# Exploring a helical minibinder against a GTE12-like protein

The site on this GTE12-like transcription factor from Vigna unguiculata posed a problem of mixed chemistry. Its largely helical surface offered methionine, tryptophan and valine side chains that a partner could shield from water, but set them among lysines and arginines, whose charged tips need water or a polar partner. A binder had to cover the nonpolar surface while accommodating those charges.

Target sequence: MSQKEWKKREKKRKVEDATRMDNCKRMQCWMMMKRLMVGRYAWVFKKNDLNKKIMSLRDIELKLKRLEYSKVDDFADDMRKVFSYPLGYPSKSEVHRIAREISQSFEFKWKTTKNKWILEKQNL

Starting sequence of the 65-residue minibinder: NEEIRQIYRSYRDTARELREFIREILEENPDMSREARRRLRRVYRELARILRELFEAQLAQARAQ

Backbone model:
């Protein structure tokens, strides 16, 4: 195994360690979700509640409280499922426009938040 | 007006839920180290501040209408 391959595997392992769900990260994820539930666009995501087969913000809240996310990216995947329903509306609709804006904002915040967690772990 | 009252109720309920969340974590982890509890409370204080800012922004929007 080359020195370059060893360094790549070590970096990947450190990222995996830094992005394991813990109690502090659960609370931070809860707030990211909760801002959508109580924000001005909450009405968009209430439509998800009308179909039990569709992931809702309430489903994510329950999973956070029940310790059902072992990795932080599992939470992000469920958030993306929540967004996928309003993103299925016609592309010129207000629902689709709002969902696109919120999805893009979420992905920016998610990338920034994950980077902070990784840097915090590396600095010990 | 009713919009402003609903904003206050939403803030009250959400702030209570946040307090309950940290309380539940502390109850579920009674042997949490002093350092871990301090870190958890620091995160809580940051989130409580963010929630207050969200509430104030919602009030400002409602009053501007």

All structures and changes in binding described here came from computation, and none was checked by experiment.

The starting model presented two helices to the target. On the first, Thr14 lay against target Lys34, Glu17 formed a salt bridge with that lysine, and Leu18, Phe21 and Ile25 ran along the surface from target Trp30 past Met27 to Asn23. On the second, Leu40, Val43 and Leu47 also met target Met27, while Leu54 and Gln58 reached target Arg35 and Val38, respectively. Each mutant was made from, and compared with, the best design so far, called the current lead.

## N29L

The N29L mutant was predicted to bind worse than the starting design. Asn29, in the binder's loop, only grazed target Asn23, and leucine did the same, so the added nonpolar surface found little to cover. Elsewhere, the binder's Ile22 gained contact with target Met27 and its Phe55 with target Val38, but its Arg39 lost a salt bridge to target Glu120. Leucine may also have suited the loop less well than asparagine, which is common in turns.

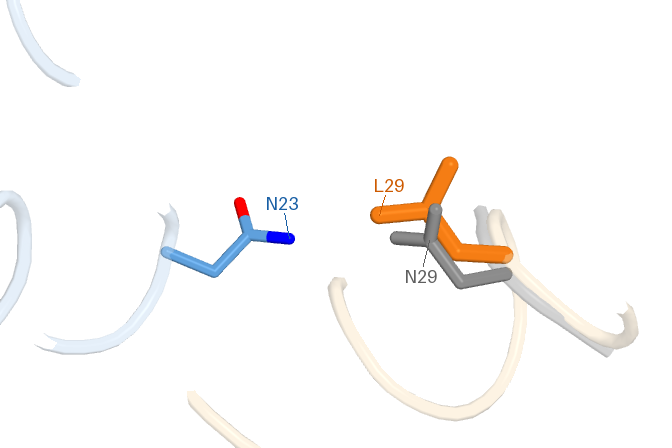
N29L beside target Asn23, with the old side chain in gray, the new one in orange and the target's residues in blue. Dashes in these pictures mark polar contacts in a single prediction; the text goes by what most predictions agree on, which may be fewer bonds.

## Y8R

The calculation favored Y8R, and this mutant became the current lead. Neither tyrosine nor arginine at this first-helix position made a lasting contact with the target. The binder's Phe55 came to rest on target Val38, but that had also happened with N29L, so the contacts did not explain the gain. Arginine favors helices and tolerates water well, which may have helped indirectly.

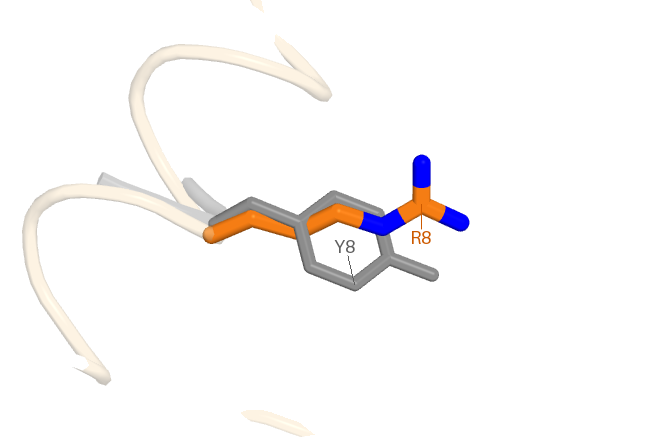
Close-up of Y8R, with no target residue near enough to be drawn.

## T14M and Q61E

Together, T14M and Q61E were disfavored by the calculation. The binder took up a different pose, in which Met14 lay against target Cys24 and Met27, whereas Thr14 had touched Lys34. On the second helix, Gln61 had brushed target Arg40, but Glu61 found no stable partner despite its complementary charge. The cost could not be assigned to either replacement.

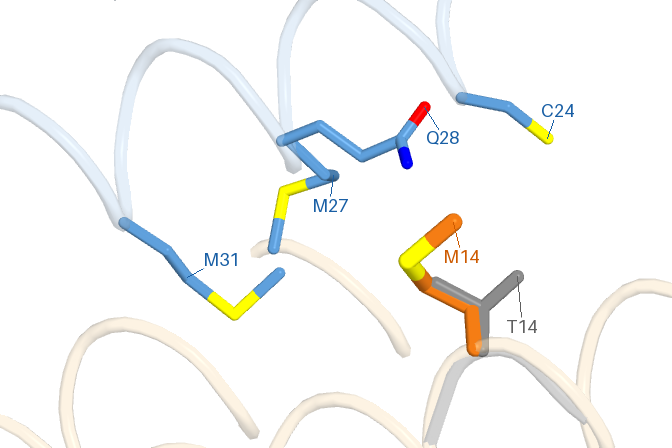
T14M with target Cys24, Met27, Gln28 and Met31, showing the old binder laid onto the new pose.

## T14M and V43L

Combining T14M with V43L gave a mutant predicted to bind far worse, with no reliable placement on the target. In the current lead, Thr14 touched target Lys34, and Val43 sat against target Cys24 and Met27. Both replacements lengthened a short, branched side chain, so crowding was plausible at either site.

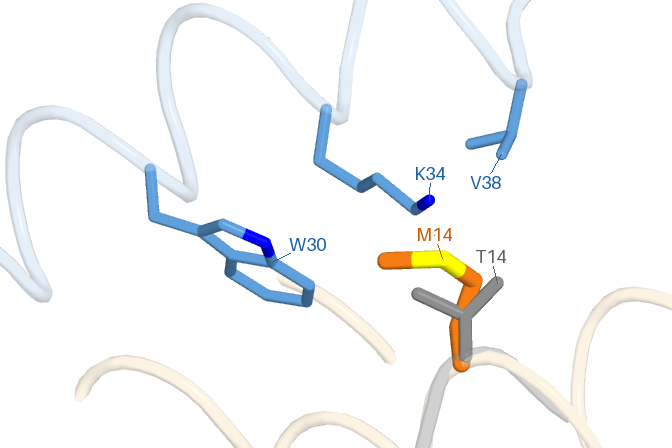
T14M with target Trp30, Lys34 and Val38, showing the mutant laid onto the earlier design's pose.

## I25S

On its own, I25S was strongly disfavored by the calculation. Ile25, late in the first helix, had covered target Asn23 and Met27, and the serine mutant yielded no trustworthy complex. Serine is small and polar, and probably could not replace the hydrocarbon surface that isoleucine laid against the methionine.

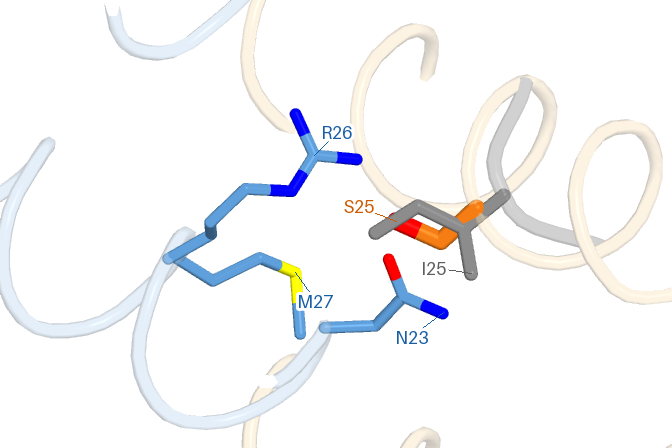
I25S with target Asn23, Arg26 and Met27, showing the mutant laid onto the earlier design's pose.

## I25S and Y44I

With both I25S and Y44I, the binder was predicted to bind worse than the current lead. Ser25 hydrogen-bonded to target Arg26 in place of isoleucine's contacts with Asn23 and Met27. On the second helix, Tyr44 had touched target Met27, but Ile44 did not engage the target. The binder's Ile50 reached target Arg35, while its Glu24 lost a salt bridge to target Lys65 and its Leu40 left target Asn23. The new hydrogen bond apparently did not repay the lost packing, although it was unclear why the pair suffered less than I25S alone.

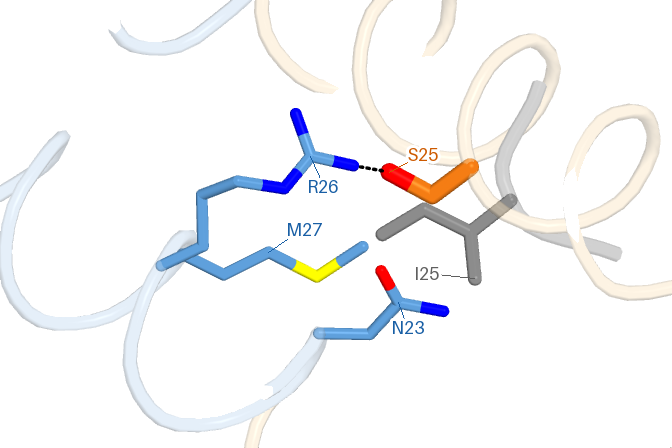
I25S with target Asn23, Arg26 and Met27.

## E17D and L18W

Predicted binding was much worse for E17D with L18W, and no dependable pose emerged. Both original residues had rested on target Trp30, with Glu17 also pairing with target Lys34 and lying near the like charge of target Glu61. Aspartate kept the charge but shortened the reach, while tryptophan added a bulky ring system. Either could have upset the fit.

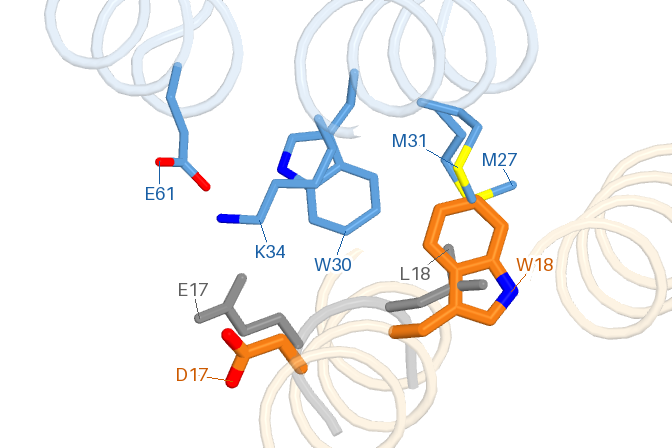
E17D and L18W with target Met27, Trp30, Met31, Lys34 and Glu61, showing the mutant laid onto the earlier design's pose.

## F21L and F55L

The calculation heavily disfavored F21L with F55L. Phe21 had spanned target Arg26, Met27, Trp30 and Lys65, whereas Leu21 kept only the methionine and tryptophan. Leu55, toward the end of the second helix, lost phenylalanine's hold on target Val38. The binder's Glu24 salt bridge to target Lys65 and its Gln58 hydrogen bond to the target's Val38 backbone also disappeared. Leucine seemed to preserve the nonpolar character without the reach of the rings, though the two effects were not separated.

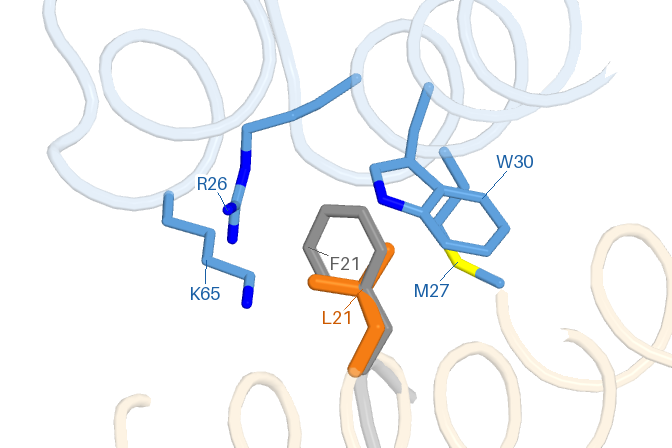
F21L with target Arg26, Met27, Trp30 and Lys65.

## L40N

L40N was predicted to bind far worse. Leu40, on the second helix, had nestled against target Asn23, Cys24 and Met27, and the mutant could not be placed with confidence. Asparagine is close to leucine in size, but burying its amide costs hydrogen bonds to water, a likely penalty against these sulfur-containing side chains.

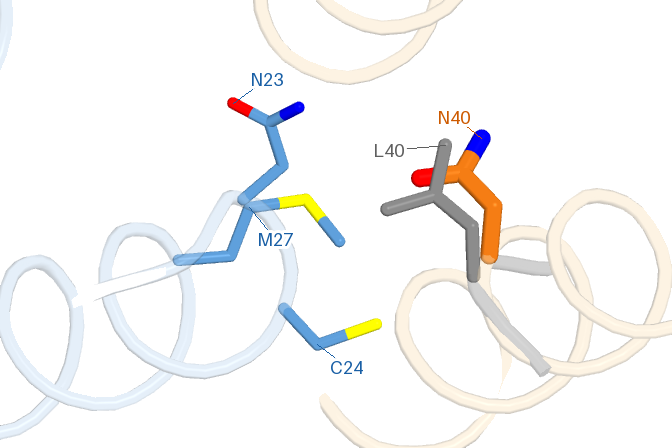
L40N with target Asn23, Cys24 and Met27, showing the mutant laid onto the earlier design's pose.

## L18I and I25R

The pair L18I and I25R was sharply disfavored by the calculation, leaving the pose uncertain. Leu18 had touched target Trp30, and isoleucine moved its branch closer to the backbone. Arginine replaced Ile25's nonpolar cover for target Asn23 and Met27 with a positive charge near target Arg26. That fitted a need for nonpolar packing at position 25, but L18I could also have contributed.

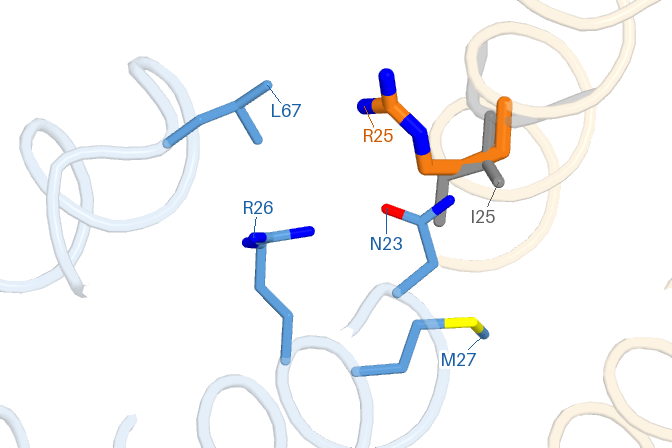
I25R with target Asn23, Arg26, Met27 and Leu67.

## V43M and Q58L

A mutant carrying V43M and Q58L was predicted to bind much worse and had no convincing pose. Methionine may have been too long for Val43's place against target Cys24 and Met27, as leucine may have been earlier. However, Leu58 also lacked the amide with which Gln58 had hydrogen-bonded to the target's Val38 backbone, so the cause remained ambiguous.

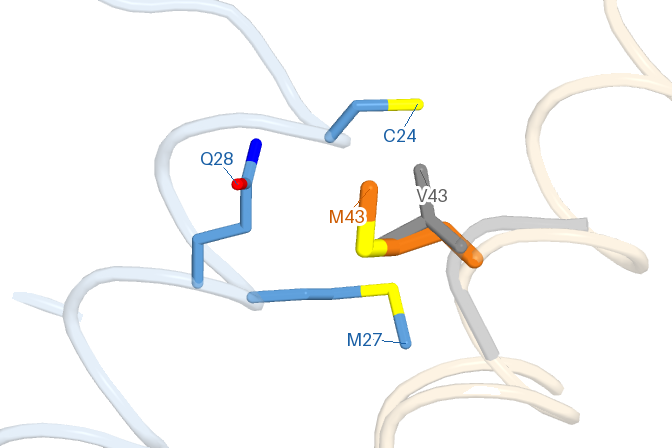
V43M with target Cys24, Met27 and Gln28.

## F21Q

The calculation strongly disfavored F21Q, for which it found no reliable binding geometry. This single replacement removed the ring that lay among target Arg26, Met27, Trp30 and Lys65. A broad aromatic face can pack against both nonpolar residues and the hydrocarbon stems of basic ones, which a flexible, polar glutamine would probably do poorly.

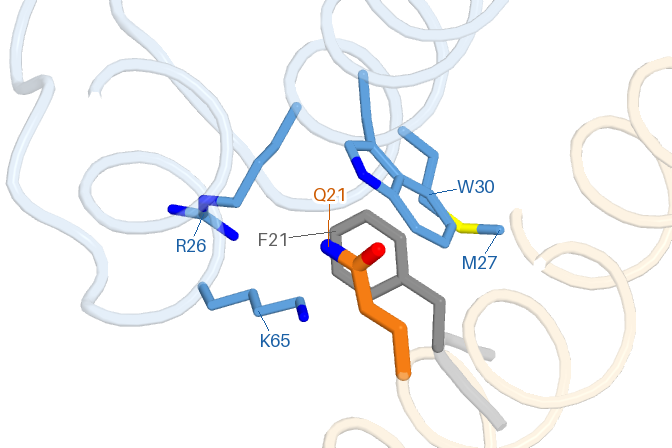
F21Q with target Arg26, Met27, Trp30 and Lys65.

## L18K and Y44V

L18K with Y44V was predicted to bind far worse, and the binder's position was left unresolved. Lysine introduced a charge where Leu18 had met target Trp30, while valine was much shorter than the Tyr44 that had reached target Met27. Either change could have loosened the cover over this nonpolar patch.

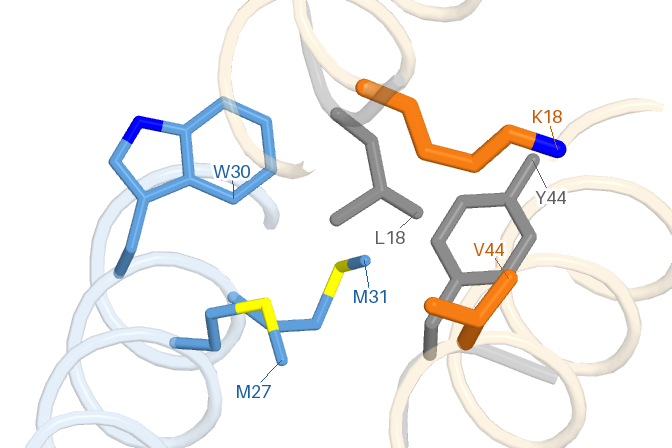
L18K and Y44V with target Met27, Trp30 and Met31, showing the mutant laid onto the earlier design's pose.

## F55Y

F55Y was disfavored by a wide margin in the calculation. Tyrosine added only a hydroxyl group, yet it failed to keep Phe55's contact with target Val38. The binder's Phe21 and Glu24 also lost target Lys65, and its Leu54 lost target Arg35. The hydroxyl may have needed room or solvation that the site could not provide, shifting contacts on both helices.

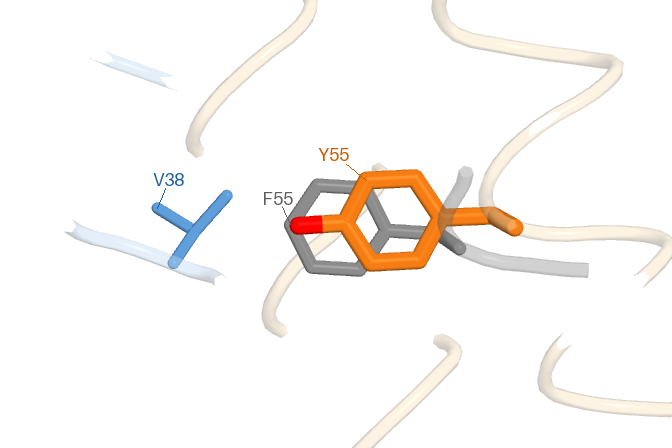
F55Y with target Val38.

## F21M and R39I

For F21M with R39I, the prediction was much worse binding, with no credible pose. Methionine lacked the flat ring that Phe21 set against target Arg26, Met27, Trp30 and Lys65. Isoleucine removed the charge of the binder's Arg39 from near target Lys25, but also the long side chain that touched target Cys24. The result agreed with the other losses of Phe21 without isolating it.

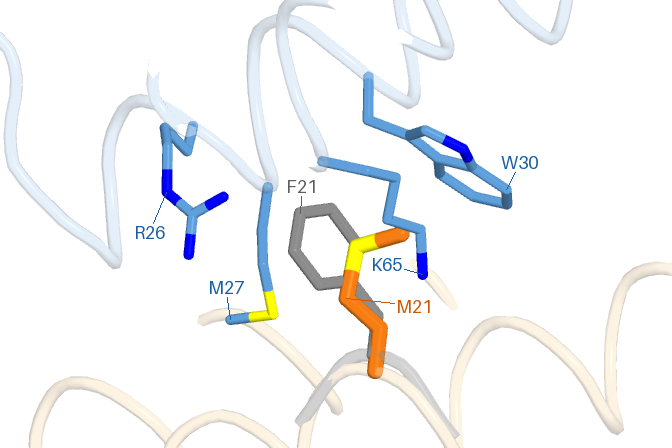
F21M with target Arg26, Met27, Trp30 and Lys65, showing the mutant laid onto the earlier design's pose.

## L40F

The L40F mutant was strongly disfavored by the calculation and gave no dependable complex. Phenylalanine remained nonpolar but was probably too bulky for Leu40's place against target Asn23, Cys24 and Met27. Taken with L40N, this suggested that the position required both the shape and the nonpolar character of leucine.

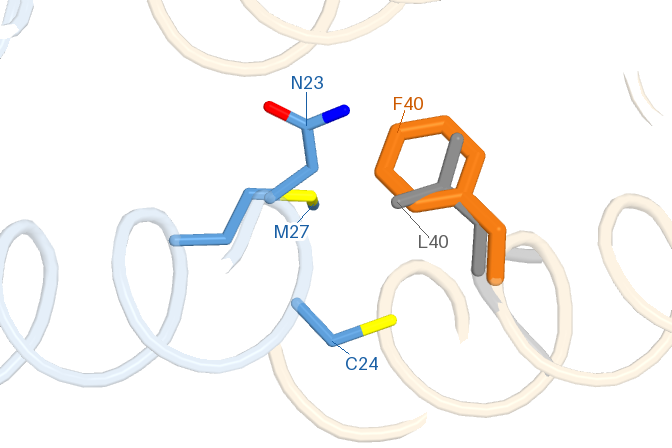
L40F with target Asn23, Cys24 and Met27.

## F55I

With F55I, the binder was predicted to bind worse. It adopted another pose, and Ile55 made no persistent contact in place of Phe55's with target Val38. Leucine, tyrosine and isoleucine had all lost that contact, suggesting that it depended on the reach and wholly nonpolar ring of phenylalanine.

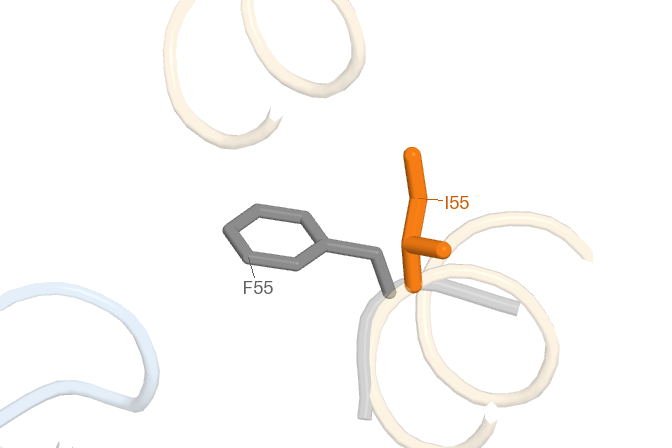
F55I, showing the old binder laid onto the new pose, with no target residue near enough to be drawn.

## I22L and E35R

I22L with E35R was predicted to bind far better, and this mutant became the current lead. On the first helix, Leu22 only skimmed target Met27, which Ile22 had touched more fully. The binder's position 35, early in the second helix, stayed clear of the target as either glutamate or arginine, while its Leu47 gained contact with target Gln28. These modest changes did not account for so large a gain. Leucine suits helices better than isoleucine, and the charge reversal may have altered interactions within the binder, but neither replacement was tested alone.

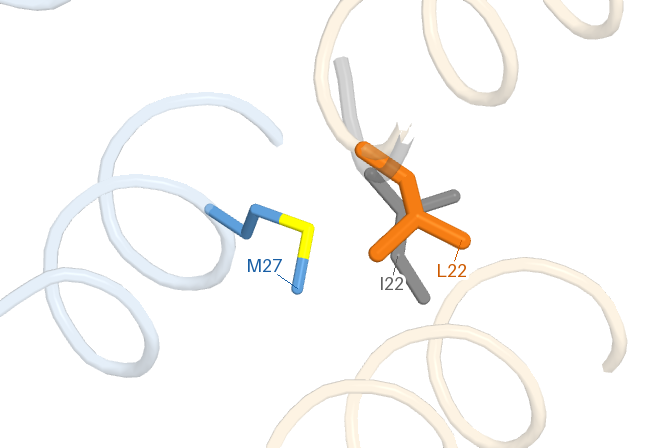
I22L with target Met27.

## E28R

E28R was predicted to bind about as well as the current lead and was not carried forward. Glu28, at the end of the first helix, had lightly touched target Arg26. Arg28 put a like charge near that residue but also lay against target Leu67. Meanwhile, the binder's Tyr44 gained contact with target Met27, and its Glu24 lost the salt bridge to target Lys65. The gains and losses may have roughly canceled.

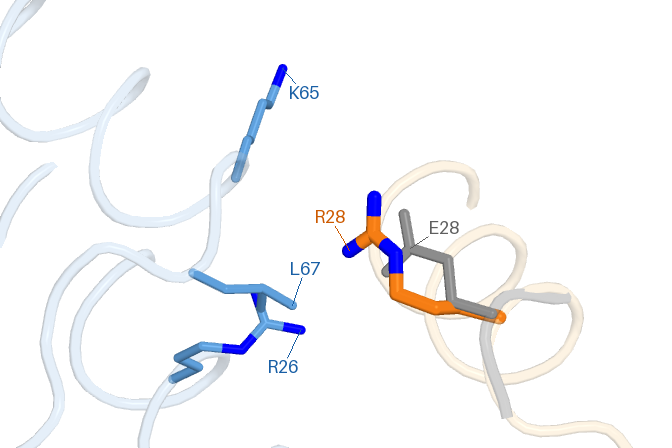
E28R with target Arg26, Lys65 and Leu67.

## The final design and what the target wants

The best design overall carried Y8R, I22L and E35R. It was predicted to bind far better than the starting design, and its interface was modelled with confidence.

Final sequence: NEEIRQIRRSYRDTARELREFLREILEENPDMSRRARRRLRRVYRELARILRELFEAQLAQARAQ

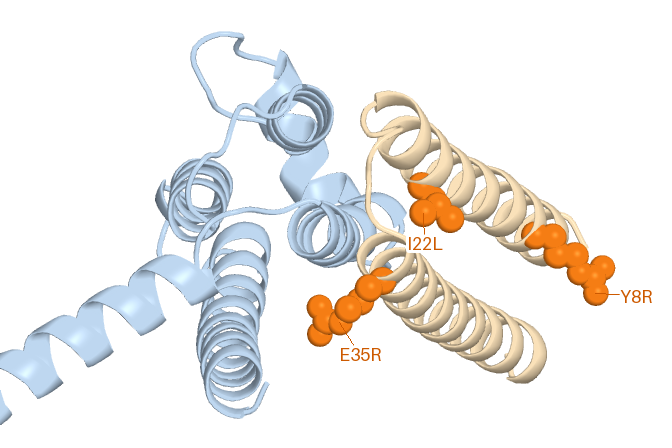
The whole final complex, with the target in pale blue, the binder in pale orange and side chains that differ from the start as orange spheres.

The predictions favored a closely fitted nonpolar face over target Met27, Trp30 and Met31. Single replacements gave the clearest support for the binder's aromatic Phe21, branched Ile25 and medium-sized Leu40, along with Phe55 against target Val38. The binder's Thr14, Leu18 and Val43 also appeared worth keeping, though they were only changed in pairs. Its Leu47 and Leu51 covered target Met31, and its Leu54 met target Arg35, but these were never varied.

Around that face, the favored design paired binder Glu17 with target Lys34, binder Glu24 with target Lys65 and binder Arg39 with target Asp22, while binder Gln58 hydrogen-bonded to the target's Val38 backbone. The individual worth of these polar contacts was not established.

The predictions argued against polar side chains at binder positions 21, 25 and 40, extra bulk at 40, and even a close substitute for phenylalanine at 55. They favored leaving the central contacts intact, with room for improvement at positions beside or away from the interface.